Designing a minibinder against YceD

The surface our binder covers combines an acidic, leucine-studded run of loop and helix with nearby strands, another helix and part of a proline-rich tail. It belongs to YceD, the large ribosomal RNA subunit accumulation protein from Burkholderiales.

Here is the target: MSNYTGLMMENTPAQSEPSSALRLNLRTLAQEQGVVEGRLALNELPRLESFLAGAPESSYVDWRLRGFMRNQAGGQPQPMVELQIQAELPMLCQRCLQPAMQKILDVALFRLVEDEPELTLEELEAEDEALCLQGLTDARALVEDQVLLALPLVPMHDACPQPIVAEGLWNEPAAMRERPSPFAVLAKLKKPG

And here is the starting binder, 63 residues in three helices: SIEERMRDFIERVTDAENIRLGIRAFERYFRAMLDELSEEEKERLGELLIQLRRLAEEYEAAQ

In silico complex, binder last:
């Protein structure tokens, strides 16, 4: 309150607070079997920026939301939304510590629900996940969350452009584990293009 | 161990302002590992995830 009465004379331009409110009625999208897609630039994805390296300023994320209704036995059809994201993001290679472009391709399947379901082992094993609706959904936030979930745990080059020069101090850190992202299993379920 | 790696990942993406995203990350990792887990491991990790969800709810209520 005091900064309001003191006038806004010390306003600093908000350079990192660009977000467009892309607010969608996902229930309607599902009922009409519609598709919405777009591209979000990095300045619309403030939480993503802290995970990037090198010169990420031109980074963007392509996204697509597809609504549909899924039939289920003994009940009303279940409204669903599928979110696809695709991006190429510079991240710090954990092997050589230089920027490496990481290709991100992810698909999430949401069940649109009115109330947060109780978390059980059965819910954890489901291939889709509950998305609790409270009116309009901020698609920007939904996309950003999904990109963050899809980031590789251990980003790495396929082949590093520079050799590792500090061999005497080299240990087997987590960066040397050539493990795929914890979420790479979902990519294995897709047919090759 | 798988449990230690999951914990490390969740801690990396979670802070006081993003604890729900950390829980989603754990859930996603758990789902990706289902075919590699024994029934006993599923039960143990499932119980851990349920406890993390409860902790997240308590933390948010304290905000």
């Amino acid at each position: 309150m005091s900064n309001y009465t003191g006038l806004m004379m010390e306003n600093t331009p908000a350079q990192s607070e660009p977000s467009s409110a892309l607010r969608l009625n996902l229930r309607t999208l599902a009922q009409e079997q519609g598709v919405v897609e777009g591209r979000l630039a990095l300045n619309e994805l403030p939480r993503l920026e802290s995970f990037l390296a090198g010169a990420p300023e031109s980074s963007y994320v392509d996204w697509r939301l597809r609504g549909f209704m899924r039939n289920q036995a003994g009940g009303q059809p279940q409204p669903m939304v599928e979110l696809q994201i695709q991006a190429e993001l510079p991240m710090l290679c954990q092997r050589c510590l230089q920027p490496a472009m990481q290709k991100i391709l992810d698909v999430a399947l949401f069940r649109l629900v009115e109330d947060e379901p109780e978390l059980t082992l059965e819910e954890l094993e489901a291939e889709d996940e509950a998305l609790c609706l409270q009116g309009l959904t901020d698609a920007r936030a939904l996309v950003e969350d999904q990109v963050l979930l899809a980031l590789p745990l251990v980003p790495m080059h396929d082949a590093c452009p520079q050799p590792i020069v500090a061999e005497g101090l080299w240990n087997e850190p987590a960066a040397m584990r050539e493990r795929p992202s914890p979420f790479a299993v979902l990519a294995k379920l897709k047919k090759p293009g | 161990s798988i449990e230690e790696r999951m914990r490390d990942f969740i801690e990396r993406v979670t802070d006081a302002e993003n604890i729900r995203l950390g829980i989603r990350a754990f859930e996603r990792y758990f789902r990706a590992m289902l075919d590699e887990l024994s029934e006993e491991e599923k039960e143990r990790l499932g119980e851990l995830l349920i406890q993390l969800r409860r902790l997240a709810e308590e933390y948010e209520a304290a905000q």

Every structure and change in binding we discuss is computed, not measured. The binder's second helix makes most of the initial contact, with the first and third on its flanks. Each variant adds swaps to the best design so far, which we call the baseline.

We begin with E27R, in helix 2. The binder's glutamate rests against target L124, close to the negative charge of target E129. The predicted direction for binding is upward, and E27R becomes the baseline. The arginine keeps the L124 contact, lies against E129 and hydrogen bonds to the target backbone at E123, A126 and D128 as the binder shifts. It probably helps by replacing charge repulsion with hydrogen bond donors.

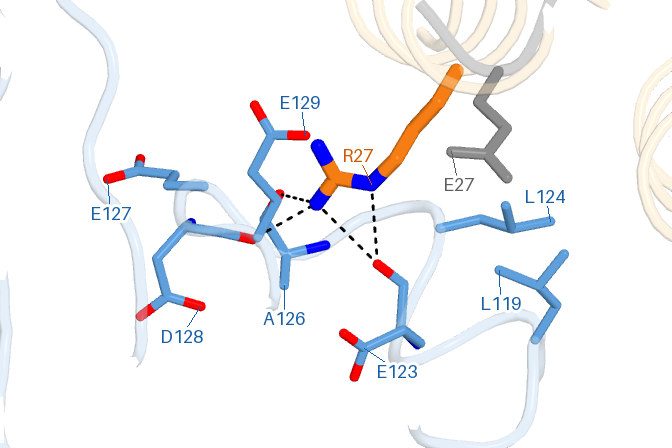
E27R near target E123, L124, A126, D128 and E129, with the old side chain gray, the new one orange and target residues blue. Dashes in these pictures mark polar contacts in a single prediction; the discussion ignores those that don't recur across predictions.

R27F/Y29V replaces that arginine along with Y29, a helix 2 residue now touching target L153. With these swaps in place, predicted binding falls, so we keep the baseline. F27 meets target L119 and L124, but its ring cannot make the arginine's hydrogen bonds, and V29 finds no lasting partner. Either loss could be responsible.

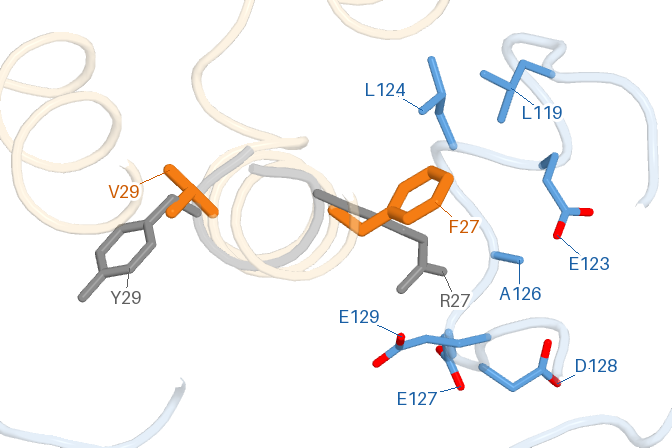
R27F/Y29V, shown with target L119, E123, L124 and E129.

R27K/Y29F starts from the same arginine on the target backbone and tyrosine on target L153. Applied to this binder, it yields tighter modelled binding, and we carry both swaps forward. Lysine preserves the hydrogen bonds to target E123, A126 and D128. F29 has no consistent contact, while a shift brings binder F26 onto target L124. A positive donor seems to suit position 27, though we cannot credit either swap alone.

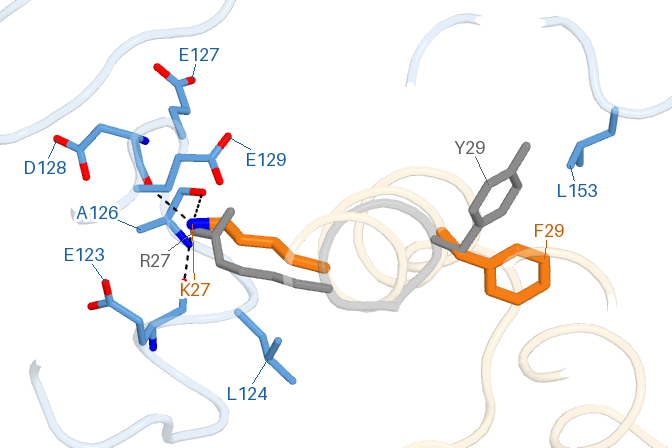
R27K/Y29F, shown with target E123, L124, A126, D128 and L153.

L55Y changes a helix 3 leucine that only grazes target L189. In silico, affinity is on par with the baseline, which stays. The binder moves, but the tyrosine settles on nothing, suggesting that this position contributes little.

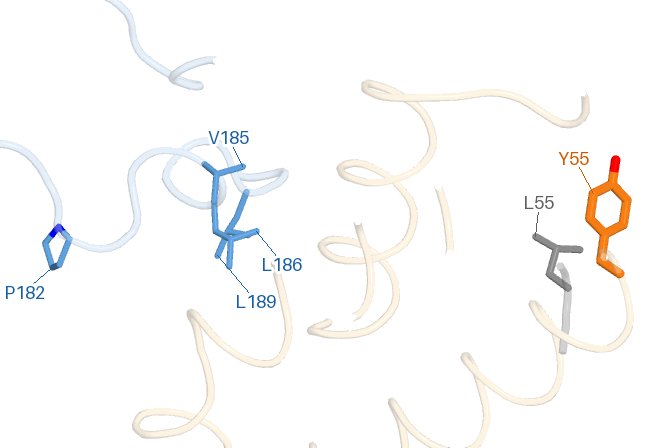
L55Y, shown with target P182, V185, L186 and L189.

Now consider D15F/L21F. Binder D15, in a loop, brushes target P182, while L21, in helix 2, nestles against target D145, L148 and L149. The binder bearing this pair is expected to stick worse than the baseline, and we set it aside. F15 makes no stable contact. F21 keeps the leucine's partners, but the binder shifts, taking its F9 off target L153 and its V13 off target L148. The ring at 21 may be too bulky, although the paired swap leaves that open.

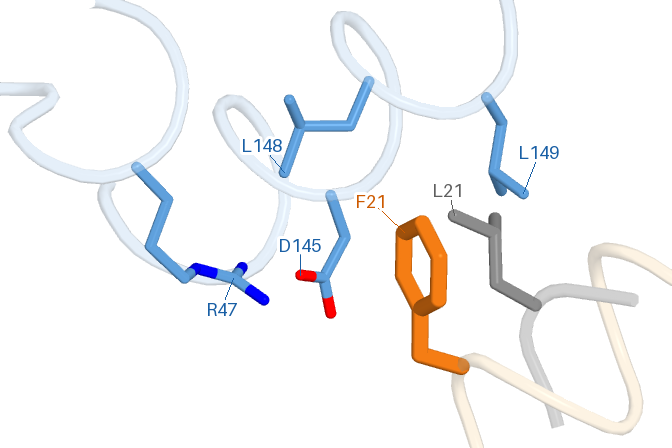
L21F from the D15F/L21F variant, with target R47, D145, L148 and L149.

In E11Y/R53D, the helix 1 glutamate only skims target P182 and P182's neighbour F183. The helix 3 arginine lies on target L119, forms a salt bridge with target E116 and hydrogen bonds to the target backbone at P117. Computed affinity decreases sharply, so the baseline stands. Y11 has no regular partner, and D53 retains only L119. Putting an acid near acidic E116 is a plausible cause, but E11Y may share the blame.

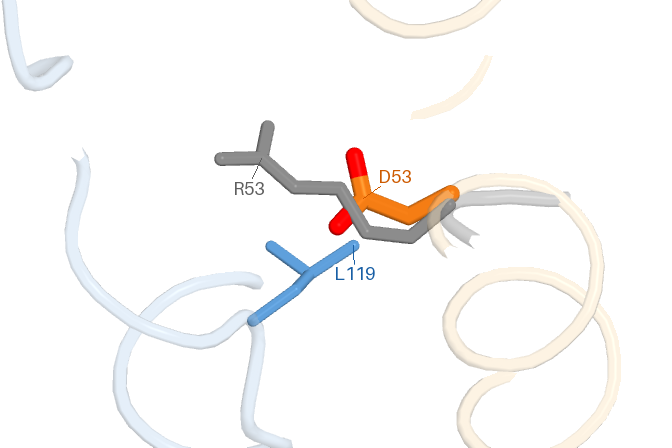
R53D beside target L119, with the old binder laid onto the new pose.

L48Y alters a helix 3 residue with no persistent target contact. Here the predicted direction for binding is downward, and we keep leucine. The tyrosine also stays off the target, and binder R12 gains a hydrogen bond to the target backbone at P152. These contacts do not explain the decline.

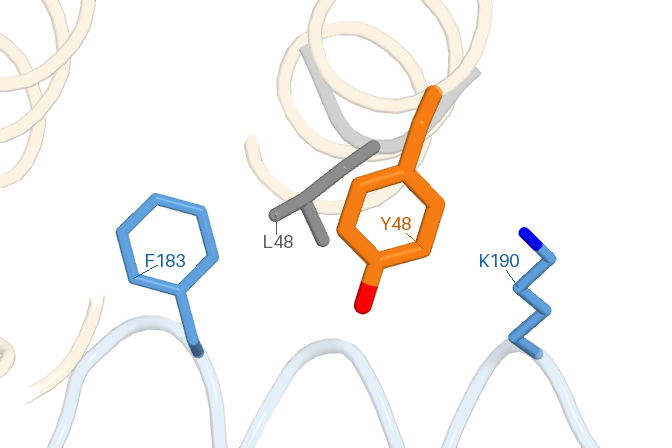
L48Y, shown with target F183 and K190.

Q51E adds a negative charge on helix 3, where the glutamine has no settled contact. With it in place, modelled binding stays level and the baseline is unchanged. The glutamate does not engage the target either, which probably accounts for the tie.

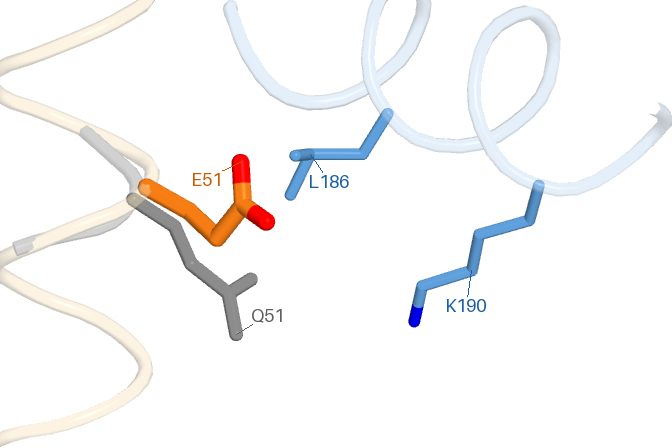
Q51E, shown with target L186 and K190.

R28Q takes us back to helix 2, where the arginine forms a salt bridge with target D106, leans on target L149 and hydrogen bonds to that leucine's backbone. The swap yields a far looser binder in the prediction, so R28 stays. Glutamine still touches L149 but loses both polar links. The binder shifts, and its K27 takes over from its R24 in pairing with target E129. Arginine's charge and reach toward D106 appear to anchor this helix.

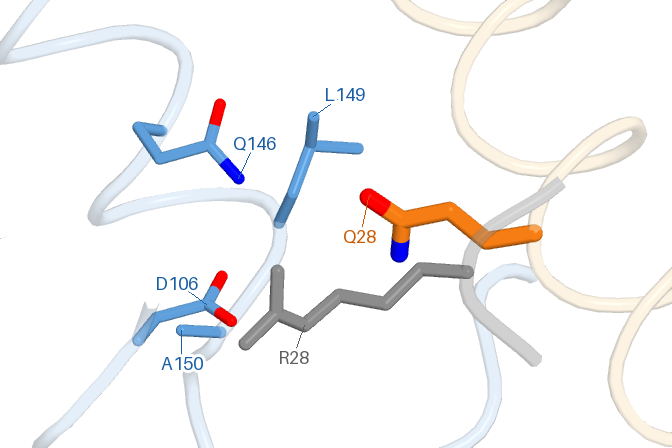
R28Q, shown with target D106, Q146, L149 and A150.

Next is L21F on its own, replacing the leucine that sits against target D145, L148 and L149. In silico, affinity declines relative to the baseline, and the swap is dropped. The ring keeps those neighbours and adds target L189, yet binder F9 and V13 again lose their contacts, and binder L34 leaves target E125. This swap is thus unfavourable by itself, perhaps because its bulk unsettles packing elsewhere.

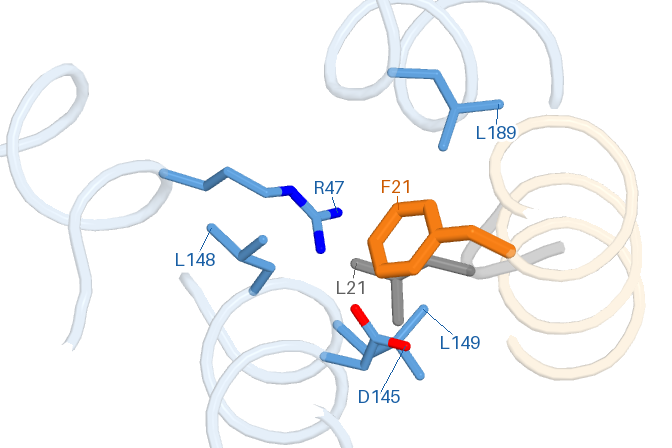
L21F, shown with target R47, D145, L148, L149 and L189.

D15S/A16I changes neighbouring loop residues that lightly touch target P182, with A16 also grazing target V185. This variant is predicted to stick about as well as the baseline, which we retain. S15 meets target P180, while I16 rests on P182 and makes a backbone hydrogen bond with P180. Binder N18 also bonds to target D145. Added contacts around this loop apparently bring little net benefit.

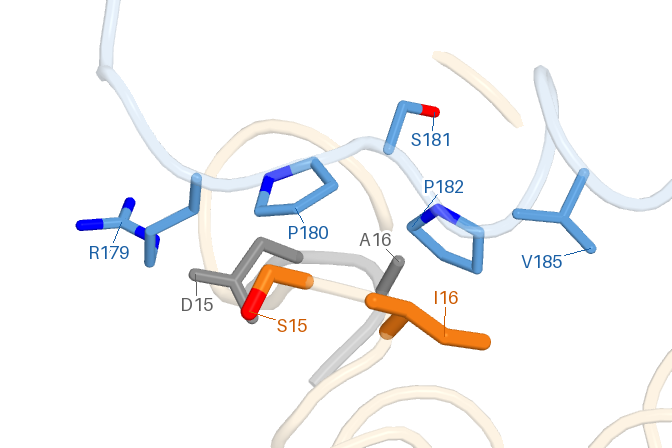
D15S/A16I, shown with target R179, P180, S181, P182 and V185.

K42I replaces a helix 3 lysine that has no firm hold on the target. Computed affinity is maintained, and we stay with the baseline. Isoleucine finds no partner either. Binder R53 loses its salt bridge to target E116, which suggests that this bridge alone is not decisive.

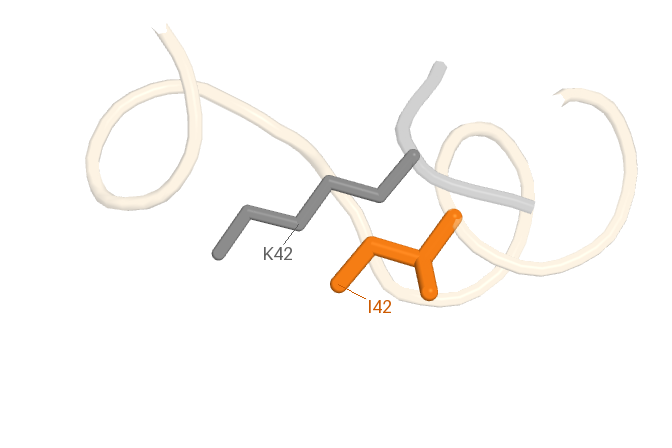
K42I, with no target residue near enough to draw.

A16T returns to the loop alanine at the fringe of target P182 and V185. The prediction for binding points downward, so alanine remains. Threonine makes no lasting contact, the binder shifts, and its R28 loses the hydrogen bond to the target backbone at L149. The cause is unclear, since the larger, similarly branched isoleucine is tolerated alongside D15S.

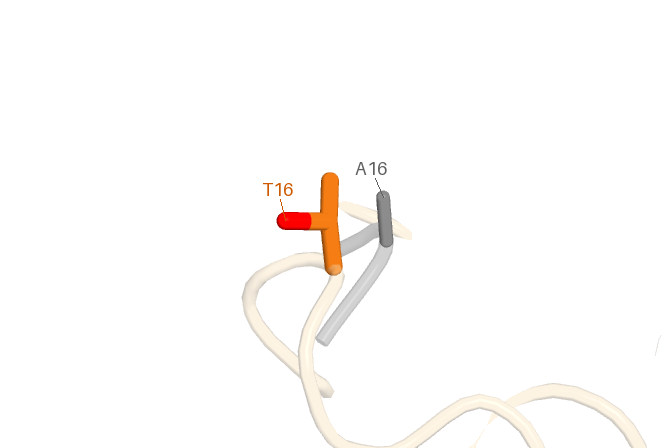
A16T, with the old binder laid onto the new pose and no target residue near enough to draw.

R53Y changes only the helix 3 arginine that engages target E116, P117 and L119. With tyrosine in place, predicted binding falls, and we keep arginine. The ring holds L119 alone, while binder F26 comes off target L124 and binder L49 off L119. Both replacements at 53 lose E116 and P117 together, so the site probably prefers a long, positive donor that reaches both.

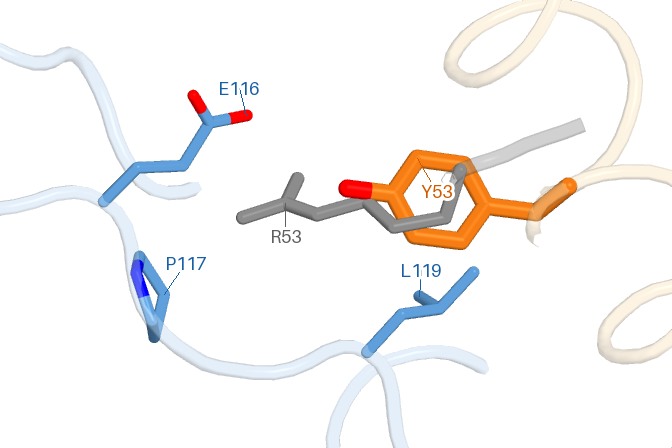
R53Y, shown with target E116, P117 and L119.

I10V trims a helix 1 residue without a steady partner on the target. It yields a binder modelled as roughly equivalent to the baseline, and we do not carry it forward. Valine likewise stays clear, so the missing methyl group seems to matter little. Elsewhere, binder K42 gains a salt bridge with target E125, to no evident advantage.

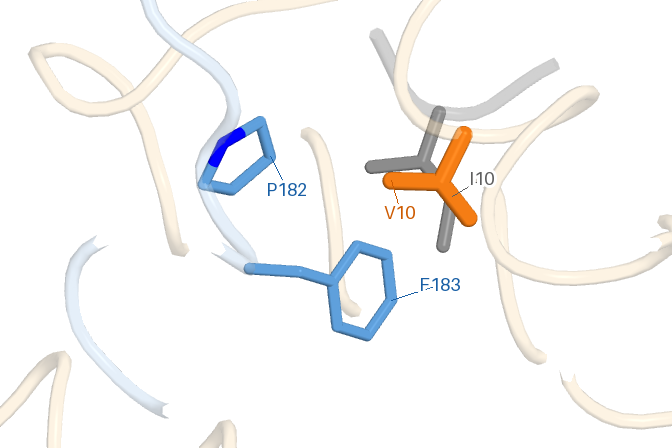
I10V, shown with target P182 and F183.

G46L replaces a helix 3 glycine that makes no sustained target contact. In silico, affinity improves, and this variant becomes the baseline. Leucine fits against target L119, T120, L121 and L124. As the binder resettles, its N18 bonds to target R47 and its K42 reaches target L121 and E125, although its V13, F26 and R28 give up some contact. The likely gain comes from covering exposed hydrophobic surface, and leucine also favours a helix more than glycine does.

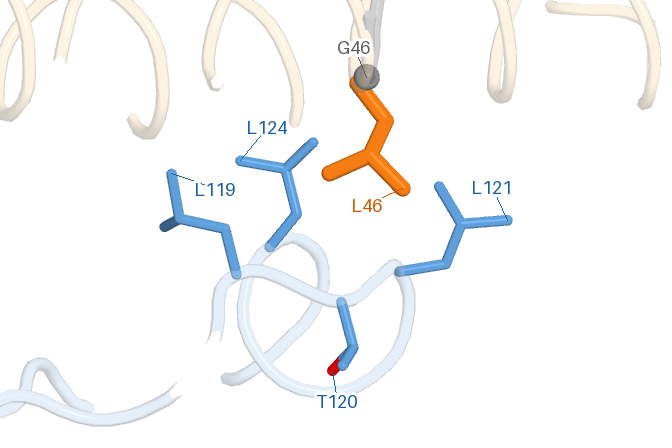
G46L with target L119, T120, L121 and L124, the old binder laid onto the new pose.

The best design overall therefore carries E27K/Y29F/G46L. It is predicted to bind far better than the start, with a confidently modelled interface. In this complex, binder F29 rests on target P182 and L186, while binder K27 keeps only its contact with target L124, so its earlier hydrogen bonds may not be essential.

Here is its sequence: SIEERMRDFIERVTDAENIRLGIRAFKRFFRAMLDELSEEEKERLLELLIQLRRLAEEYEAAQ

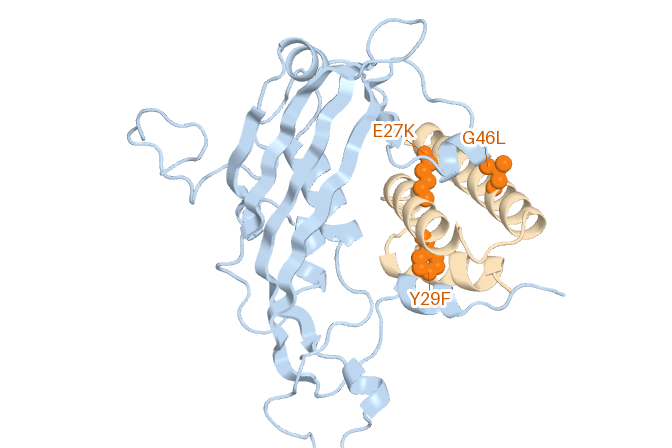
The whole final complex, with the target pale blue, the binder pale orange and the side chains changed by E27K/Y29F/G46L as orange spheres.

So what does YceD want from a binder? The predictions favour long, positive side chains facing its acidic surface: arginine at 28 for target D106, arginine at 53 for target E116 and P117, and lysine or arginine at 27 near target E123 to E129. Binder R24 and R31 also line the interface, though no variant tests them. For the hydrophobic patches, the predictions favour leucine at 46 against target L119, L121 and L124, and leucine at 21 against target L148 and L149. Phenylalanine at 29 is supported only together with K27.

They argue against an acid at 27, giving up the arginine at 28 or 53, and phenylalanine at 21. Tyrosine at 48 and threonine at 16 are also disfavoured, for less clear reasons, and the other swaps tried at the margins offer no predicted gain.